Side-chain swaps in a minibinder against a bacterial VOC domain-containing protein

The target is a bacterial VOC domain-containing protein.

Target sequence: MPRPTIRHLALYARDPQALARFYREHFAMDVILTDPEGNHFLGDGYLTLALLKLQMAGEAPVGMNHFGFHISDAARTCAELSDAGLEQPALRASKRPFAEYRAIDPEGNWFDLSEHGYGIP

Starting binder sequence: MKYSKKELKKELDSIVSDLLKVAKKAKASKDPYKYDSELRELNKELRKLTFYQNKELSQALDAIEEISQKEGEGILTKKKKFIDEYFSQ

Predicted structure:
């Protein structure tokens, strides 16, 4: 089975637009999508970086919210986690097509699993 | 180890109450982001508790965070309302 790769990182940002400009101007990232809520999705051809709008300051911390692995076989990954005595990833209620599962690591950091590789249309 | 339904509600109420207190301090502050470390710790506790005890709650709270700010009501208030409703049934 191919090694999982980290293909997604999502940050709550104080100012997603300004932060997107920073990555565009200094690190040549492309803005792939801006949605109505003010989220900015950037890409470098490999990683999708989401800069998430925190609508109300103080309701969640700015900085890393979650990251995501591109995996080849979610059923096998879930089985291997179960065999190791670990809690299986949860199917997400979200309708996004590329992040079907969510789990946490032992320190409570959220991460996603996707068989589709985090492309944005 | 699984909590009973009553034990789980009690633990969730404690964490959400602490989150609401910290959020209130942050909203009243000239620098709301100075409370981010405390918010992060409490959110990690909430995530761990729901993920290991009740996947349905974990899924719902994930979804609430994703869409919660549309109507002016905050993330934490929506999470509290959902938790209260979930345990009232």
């Amino acid at each position: 089975m191919p090694r999982p790769t980290i293909r997604h990182l999502a940050l709550y940002a104080r100012d997603p637009q300004a932060l997107a400009r920073f990555y565009r101007e200094h690190f040549a990232m492309d803005v792939i999508l801006t949605d109505p809520e003010g989220n900015h999705f950037l890409g470098d051809g490999y990683l999708t970086l989401a800069l998430l709008k925190l609508q109300m300051a103080g309701e969640a911390p700015v900085g890393m919210n979650h990251f995501g692995f591109h995996i080849s076989d979610a059923a096998r990954t879930c089985a291997e986690l179960s065999d190791a005595g670990l809690e299986q990833p949860a199917l997400r209620a979200s309708k996004r097509p590329f992040a079907e599962y969510r789990a946490i690591d032992p320190e409570g950091n959220w991460f996603d699993l996707s068989e589709h590789g985090y492309g944005i249309p | 180890m699984k909590y009973s339904k009553k034990e789980l509600k009690k633990e969730l109420d404690s964490i959400v109450s602490d989150l609401l207190k910290v959020a209130k301090k942050a909203k009243a502050s000239k620098d709301p982001y100075k409370y981010d470390s405390e918010l992060r710790e409490l959110n990690k506790e909430l995530r761990k508790l729901t993920f290991y005890q009740n996947k349905e709650l974990s899924q719902a709270l994930d979804a609430i965070e994703e869409i919660s700010q549309k109507e002016g009501e905050g993330i934490l208030t929506k999470k509290k309302k959902f938790i209260d409703e979930y345990f009232s049934q």

All structures here are computed, and each outcome reflects a prediction about the interface rather than a measured affinity.

1. The E73K/K79Q mutant's predicted affinity for the target increases over that of the starting design. Loop position 73 only grazes target M56, whether as glutamate or lysine, and position 79 in helix 4 has no lasting target contact in either form. The contacts do not explain the gain, and neither swap can be credited alone. Both are carried forward in the new incumbent.

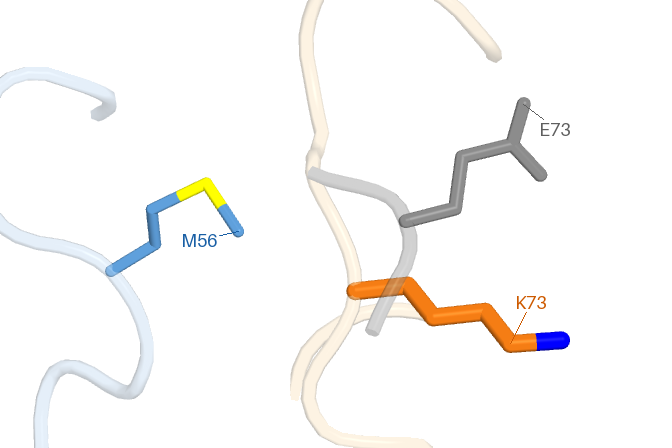
E73K beside target M56, with the old side chain in gray, the new one in orange and target residues in blue. In every panel, a dashed line is a polar contact in that particular model; only those that persist from model to model count as bonds in the text.

2. With F51I, predicted affinity falls far below the incumbent's. In helix 2, the phenylalanine ring lies against target E87, Q88, P89, A103 and I104, whereas isoleucine reaches only I104. Binder K55 also loses its salt bridge to target E87. A shorter, branched side chain apparently cannot cover this broad patch, even though it is hydrophobic.

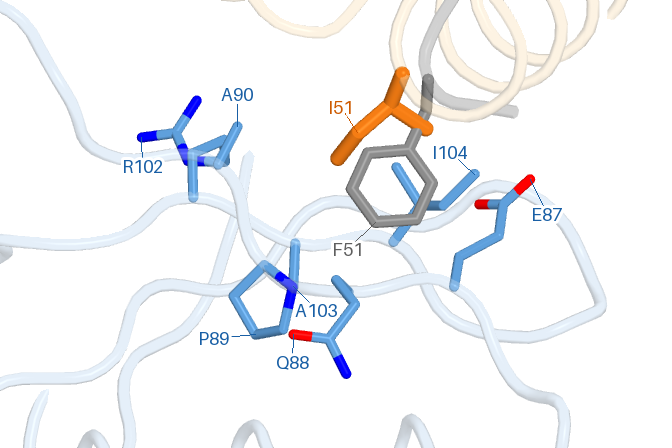
F51I with target E87 to A90 and R102 to I104.

3. L39K with K55A makes predicted binding much weaker. In helix 2, lysine 39 keeps the leucine's contacts with target G58 and P61 and hydrogen-bonds to the G58 backbone, but gives up A60. In helix 3, alanine 55 loses the salt bridge to target E87, the hydrogen bond to the Q88 backbone and the contact with A90. Either change could be costly, and their effects cannot be separated.

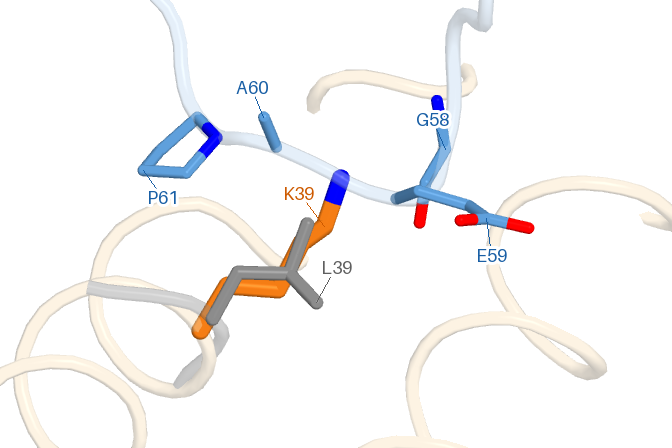
L39K with target G58, E59, A60 and P61.

4. P32W and R47K together give what is likely a far poorer binder than the incumbent. Beforehand, loop residue P32 rests on target A57, and R47 in helix 2 lies against target I104 and W110. The mutant cannot be placed reliably on the target, so its contacts are unknown. Replacing a compact, rigid proline or a flat guanidinium group could each be responsible.

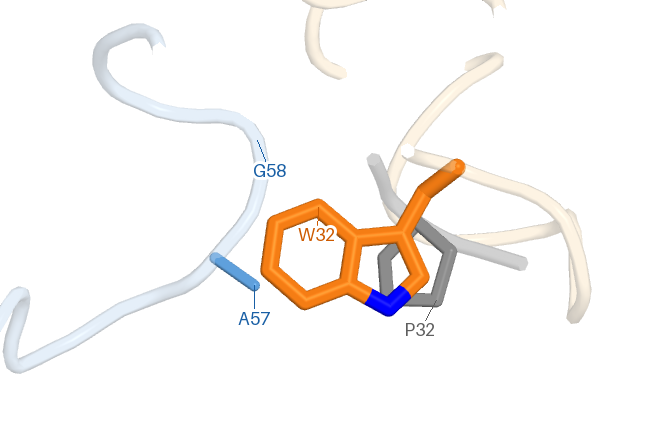
P32W near target A57 and G58, with the mutant superimposed on the incumbent's pose.

5. The E65R mutant's computed affinity decreases. Like the original glutamate in helix 3, arginine hydrogen-bonds to target Y12 and leans on W110, but it brings a positive charge close to target R102. Repulsion is a plausible cause, and keeping the hydrogen bond does not appear to be enough.

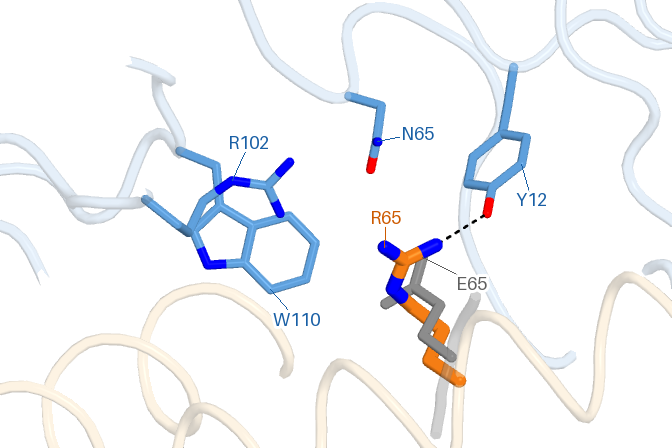
E65R with target Y12, N65, R102 and W110.

6. For D62E with I75V, predicted affinity is diminished relative to the incumbent. Position 62 in helix 3 retains its salt bridges to target R92 and R102 and its contact with W110. Position 75 in helix 4 retains its backbone hydrogen bond to target E59. Binder F51 slips off target Q88 and P89, hinting at a shift in fit, but the contacts at the swapped positions offer no explanation.

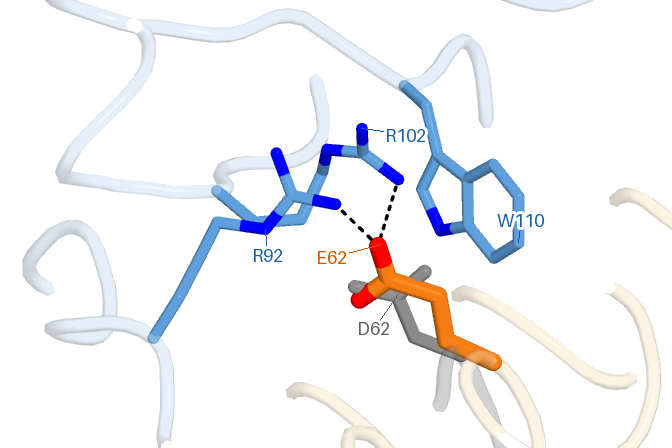
D62E with target R92, R102 and W110.

7. E65A makes modelled binding weaker. Alanine is too short to hydrogen-bond to target Y12 or reach W110, and it finds no other stable partner. Since the design suffers here without any added positive charge, the glutamate probably contributes something of its own.

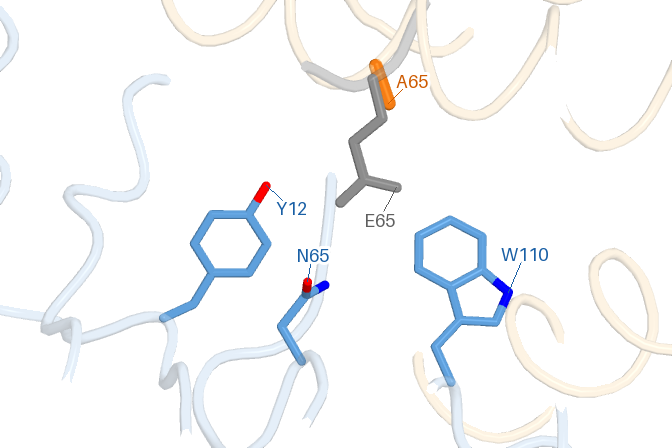
E65A with target Y12, N65 and W110.

8. Y33D gives a binder that is likely on par with the incumbent. The loop tyrosine lies against target R14, A57 and V62. Aspartate trades that packing for a salt bridge to R14, and binder D36 pairs with the same arginine. Charge pairing seems to make up for the lost surface without exceeding it, and Y33 stays.

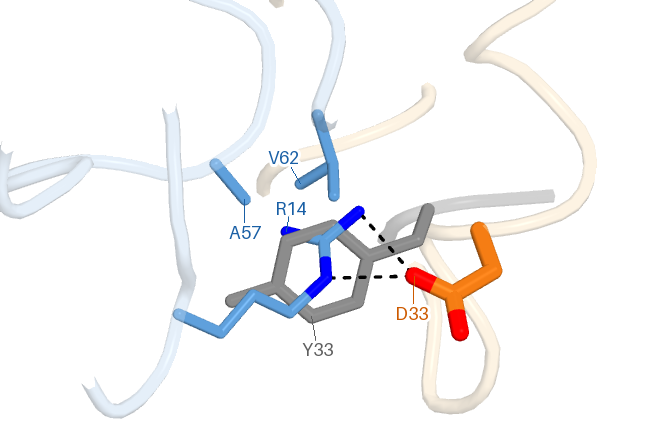
Y33D with target R14, A57 and V62.

9. The K44D mutant's predicted affinity drops sharply. From helix 2, lysine rests against target G108, while aspartate merely brushes E107 and G108. The swap shortens the side chain and puts a negative charge near the acidic E107, so lost reach and repulsion may both contribute.

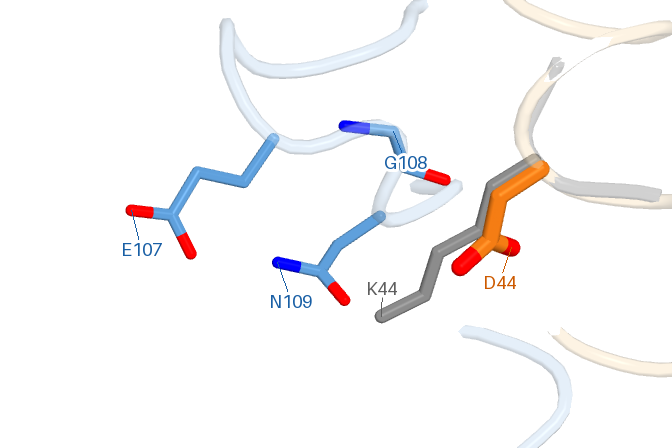
K44D with target E107, G108 and N109.

10. With Y52R, computed affinity is lower than the incumbent's. The helix 2 tyrosine contacts target E87 and I104. Arginine keeps only E87, and forms no salt bridge with it despite the opposite charge. The ring probably suits the nonpolar I104 better than a flexible, charged side chain does.

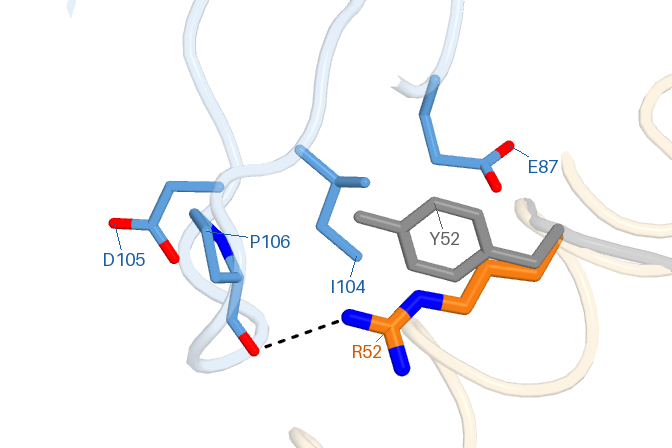
Y52R with target E87, I104, D105 and P106.

11. K78L makes predicted binding stronger. Neither side chain at this helix 4 position has a persistent target contact. Elsewhere, binder A26, L61 and D62 gain contacts with target G58, W110 and R102, respectively, while binder K55 lets go of target E87 and Q88. The effect is presumably indirect, perhaps through how the binder's helices settle together. K78L joins E73K and K79Q in the incumbent.

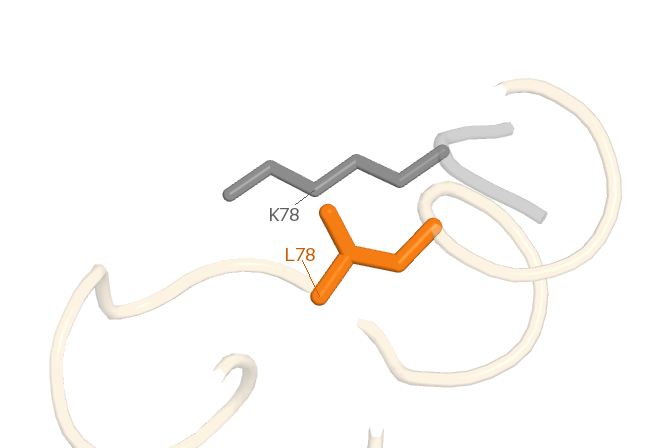
K78L, with no target residue close enough to be drawn.

12. E65V yields a likely poorer binder than the incumbent. Here the glutamate hydrogen-bonds to target Y12 and N65 and lies against Y12 and W110. Valine keeps only a nonpolar contact with Y12, and binder L61 also leaves W110. Together with the arginine and alanine results, this suggests that the site prefers a long, acidic hydrogen-bond acceptor.

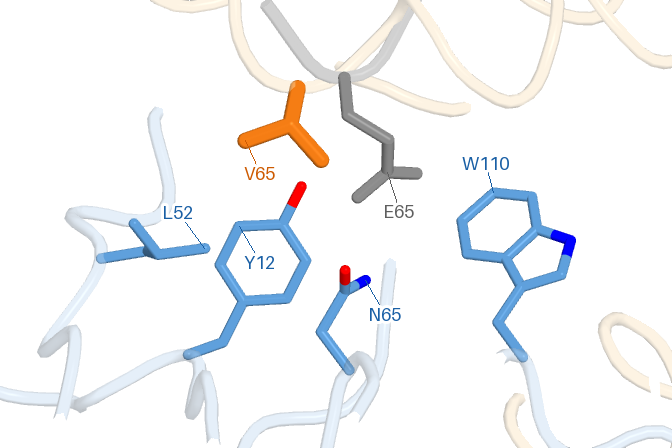
E65V with target Y12, L52, N65 and W110.

13. The Q59M mutant's predicted affinity is about the same as the incumbent's. In helix 3, glutamine hydrogen-bonds to the backbone of target L91, whereas methionine spreads across A90, L91, R92 and R102. The wider packing may just offset the missing bond and other losses, including binder L61's contact with target W110. Q59 is kept.

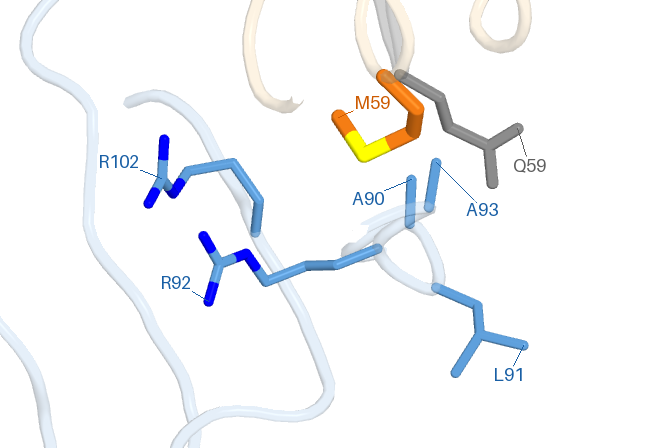
Q59M with target A90 to A93 and R102.

14. For R40K with T77I, modelled affinity is reduced relative to the incumbent. In helix 2, lysine 40 still touches target P61 but lacks the arginine's hydrogen bond to the V62 backbone. In helix 4, isoleucine 77 loses both the side-chain and the backbone hydrogen bonding that threonine makes with target E59. Each swap removes a polar link to the same target loop, so either may matter.

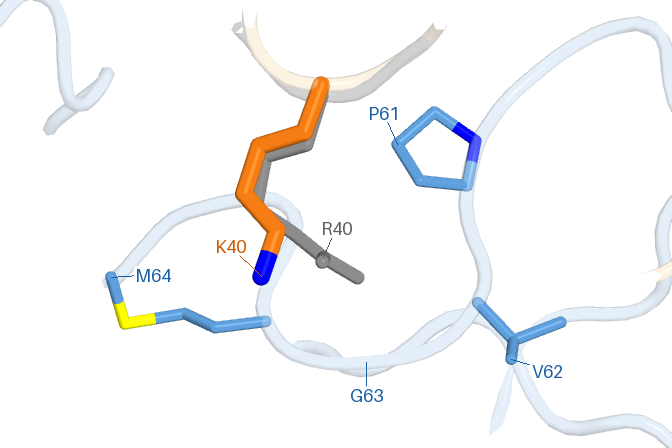
R40K with target P61, V62, G63 and M64.

15. D31S makes predicted binding weaker. The loop aspartate only skims target R14, and serine has no stable target contact. Removing a negative charge near that arginine could weaken a longer-range attraction, and binder I75 also loses contact with target Y12 and A60. The local contacts are too slight to settle the cause.

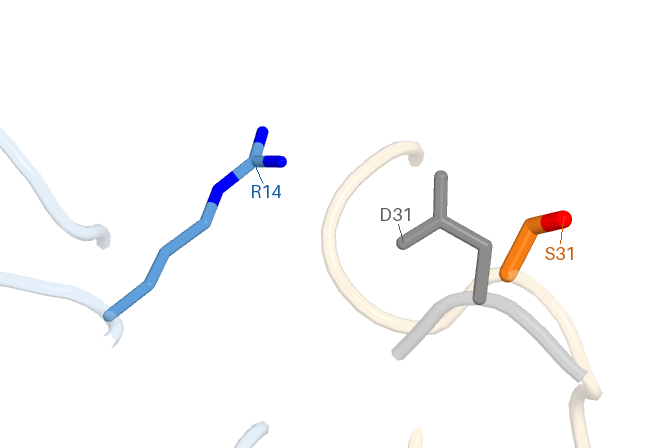
D31S near target R14.

16. N43D and K73Q together give a likely poorer binder than the incumbent. Position 43 in helix 2 is in marginal contact with target P61 before and after, as is loop position 73 with target Q55. Both swaps make the binder more negative, and binder T77 loses its backbone hydrogen bond to target E59. The contacts do not show which swap matters or why.

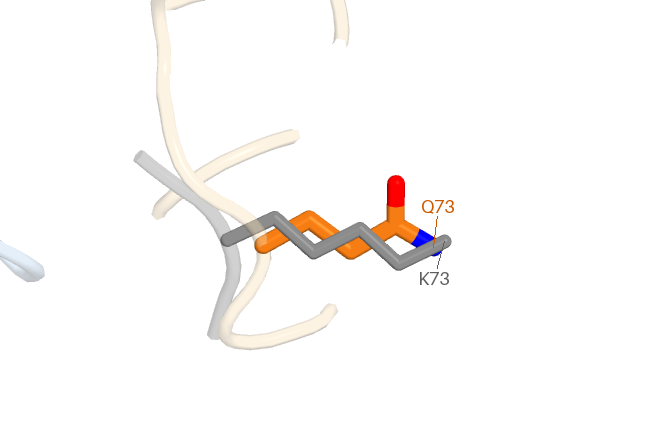
K73Q, with no target residue close enough to be drawn.

17. The R40K/E65M mutant's computed affinity decreases steeply. Lysine 40 again lacks the hydrogen bond to the backbone of target V62. Methionine 65 settles against target Y12 and L52, but forfeits the hydrogen bonds to Y12 and N65 and the contact with W110. This fits the other results at position 65, although neither swap is tested alone.

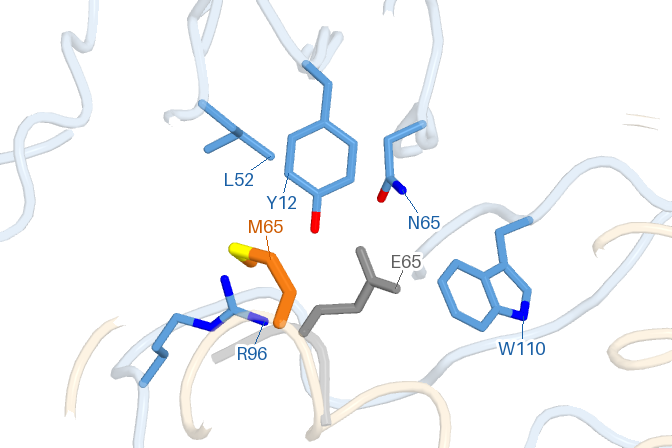
E65M with target Y12, L52, N65, R96 and W110.

18. With Y33L and Q69R, predicted affinity is far below the incumbent's. Leucine 33 keeps target R14 and V62 but loses A57. In helix 3, Q69 touches target E37 and hydrogen-bonds to N39 and the K53 backbone. Arginine instead lies against target Y12 and L52 and bonds to N39 through its own backbone. The earlier tolerance of Y33D points toward Q69R, but does not clear leucine.

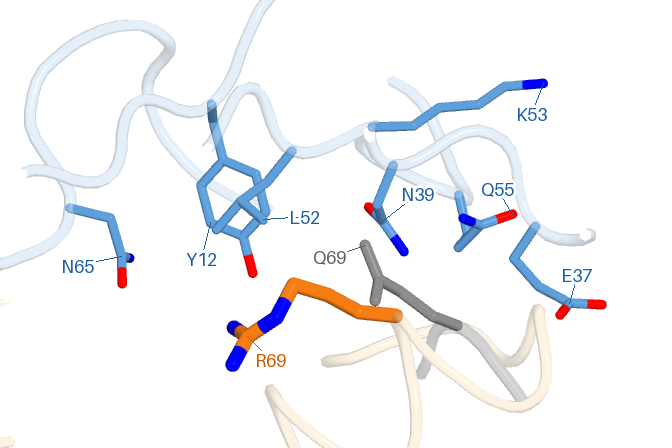
Q69R with target Y12, E37, N39, L52, K53, Q55 and N65.

19. Q69G with G74L makes modelled binding much weaker. Glycine 69 loses the hydrogen bonds to target N39 and K53, retaining only glancing contact with E37 and Q55. Leucine 74 gains a firmer contact with target M56, while binder K27 loses its salt bridge to target E59. Glycine may loosen helix 3, and removing glycine may strain the following loop, but the two effects are not separable.

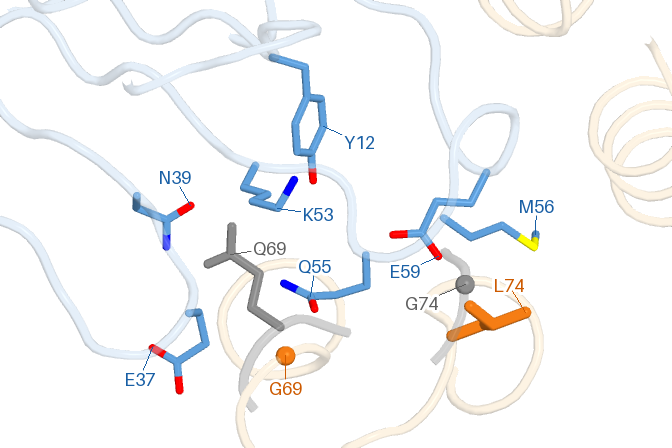
Q69G and G74L with target Y12, E37, N39, K53, Q55, M56 and E59.

The best design is mutant 11, carrying E73K, K78L and K79Q. Its interface is modelled with confidence and its predicted binding is far better than the starting design's, although none of these residues makes a firm target contact.

Final binder sequence: MKYSKKELKKELDSIVSDLLKVAKKAKASKDPYKYDSELRELNKELRKLTFYQNKELSQALDAIEEISQKEGKGILTLQKKFIDEYFSQ

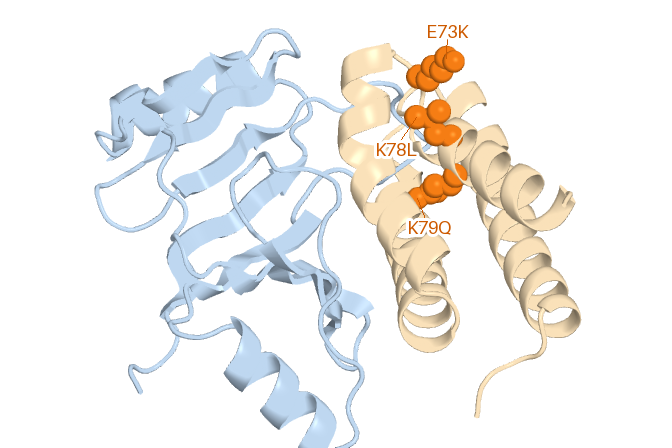
The final complex, with the target in pale blue, the binder in pale orange and the side chains that differ from the start as orange spheres.

For this target, single swaps give the clearest guidance. The predictions favor aromatic rings at binder positions 51 and 52, over target E87 and I104, and lysine rather than aspartate at 44, beside target G108 and N109. They favor glutamate at 65, facing target Y12, N65 and W110, and aspartate over serine at 31, near target R14.

Paired swaps offer less certain support for the rest of the interface. Along the target loop from A57 to V62, the favored binder has P32, a nonpolar L39, and hydrogen bonds from R40, T77 and the backbone of I75 and L76. It also sets R47 against target W110, an acidic D62 against target R92 and R102, and the amide of Q69 against target N39 and K53.

Binder position 33 accepts tyrosine or aspartate and position 59 glutamine or methionine, with little predicted change. The predictions disfavor a smaller side chain in place of F51, an acid near target E107, and a basic or nonpolar residue at 65. Beyond preserving these contacts, they favor leucine at 78 and the K73/Q79 pair, whose benefit appears to be indirect.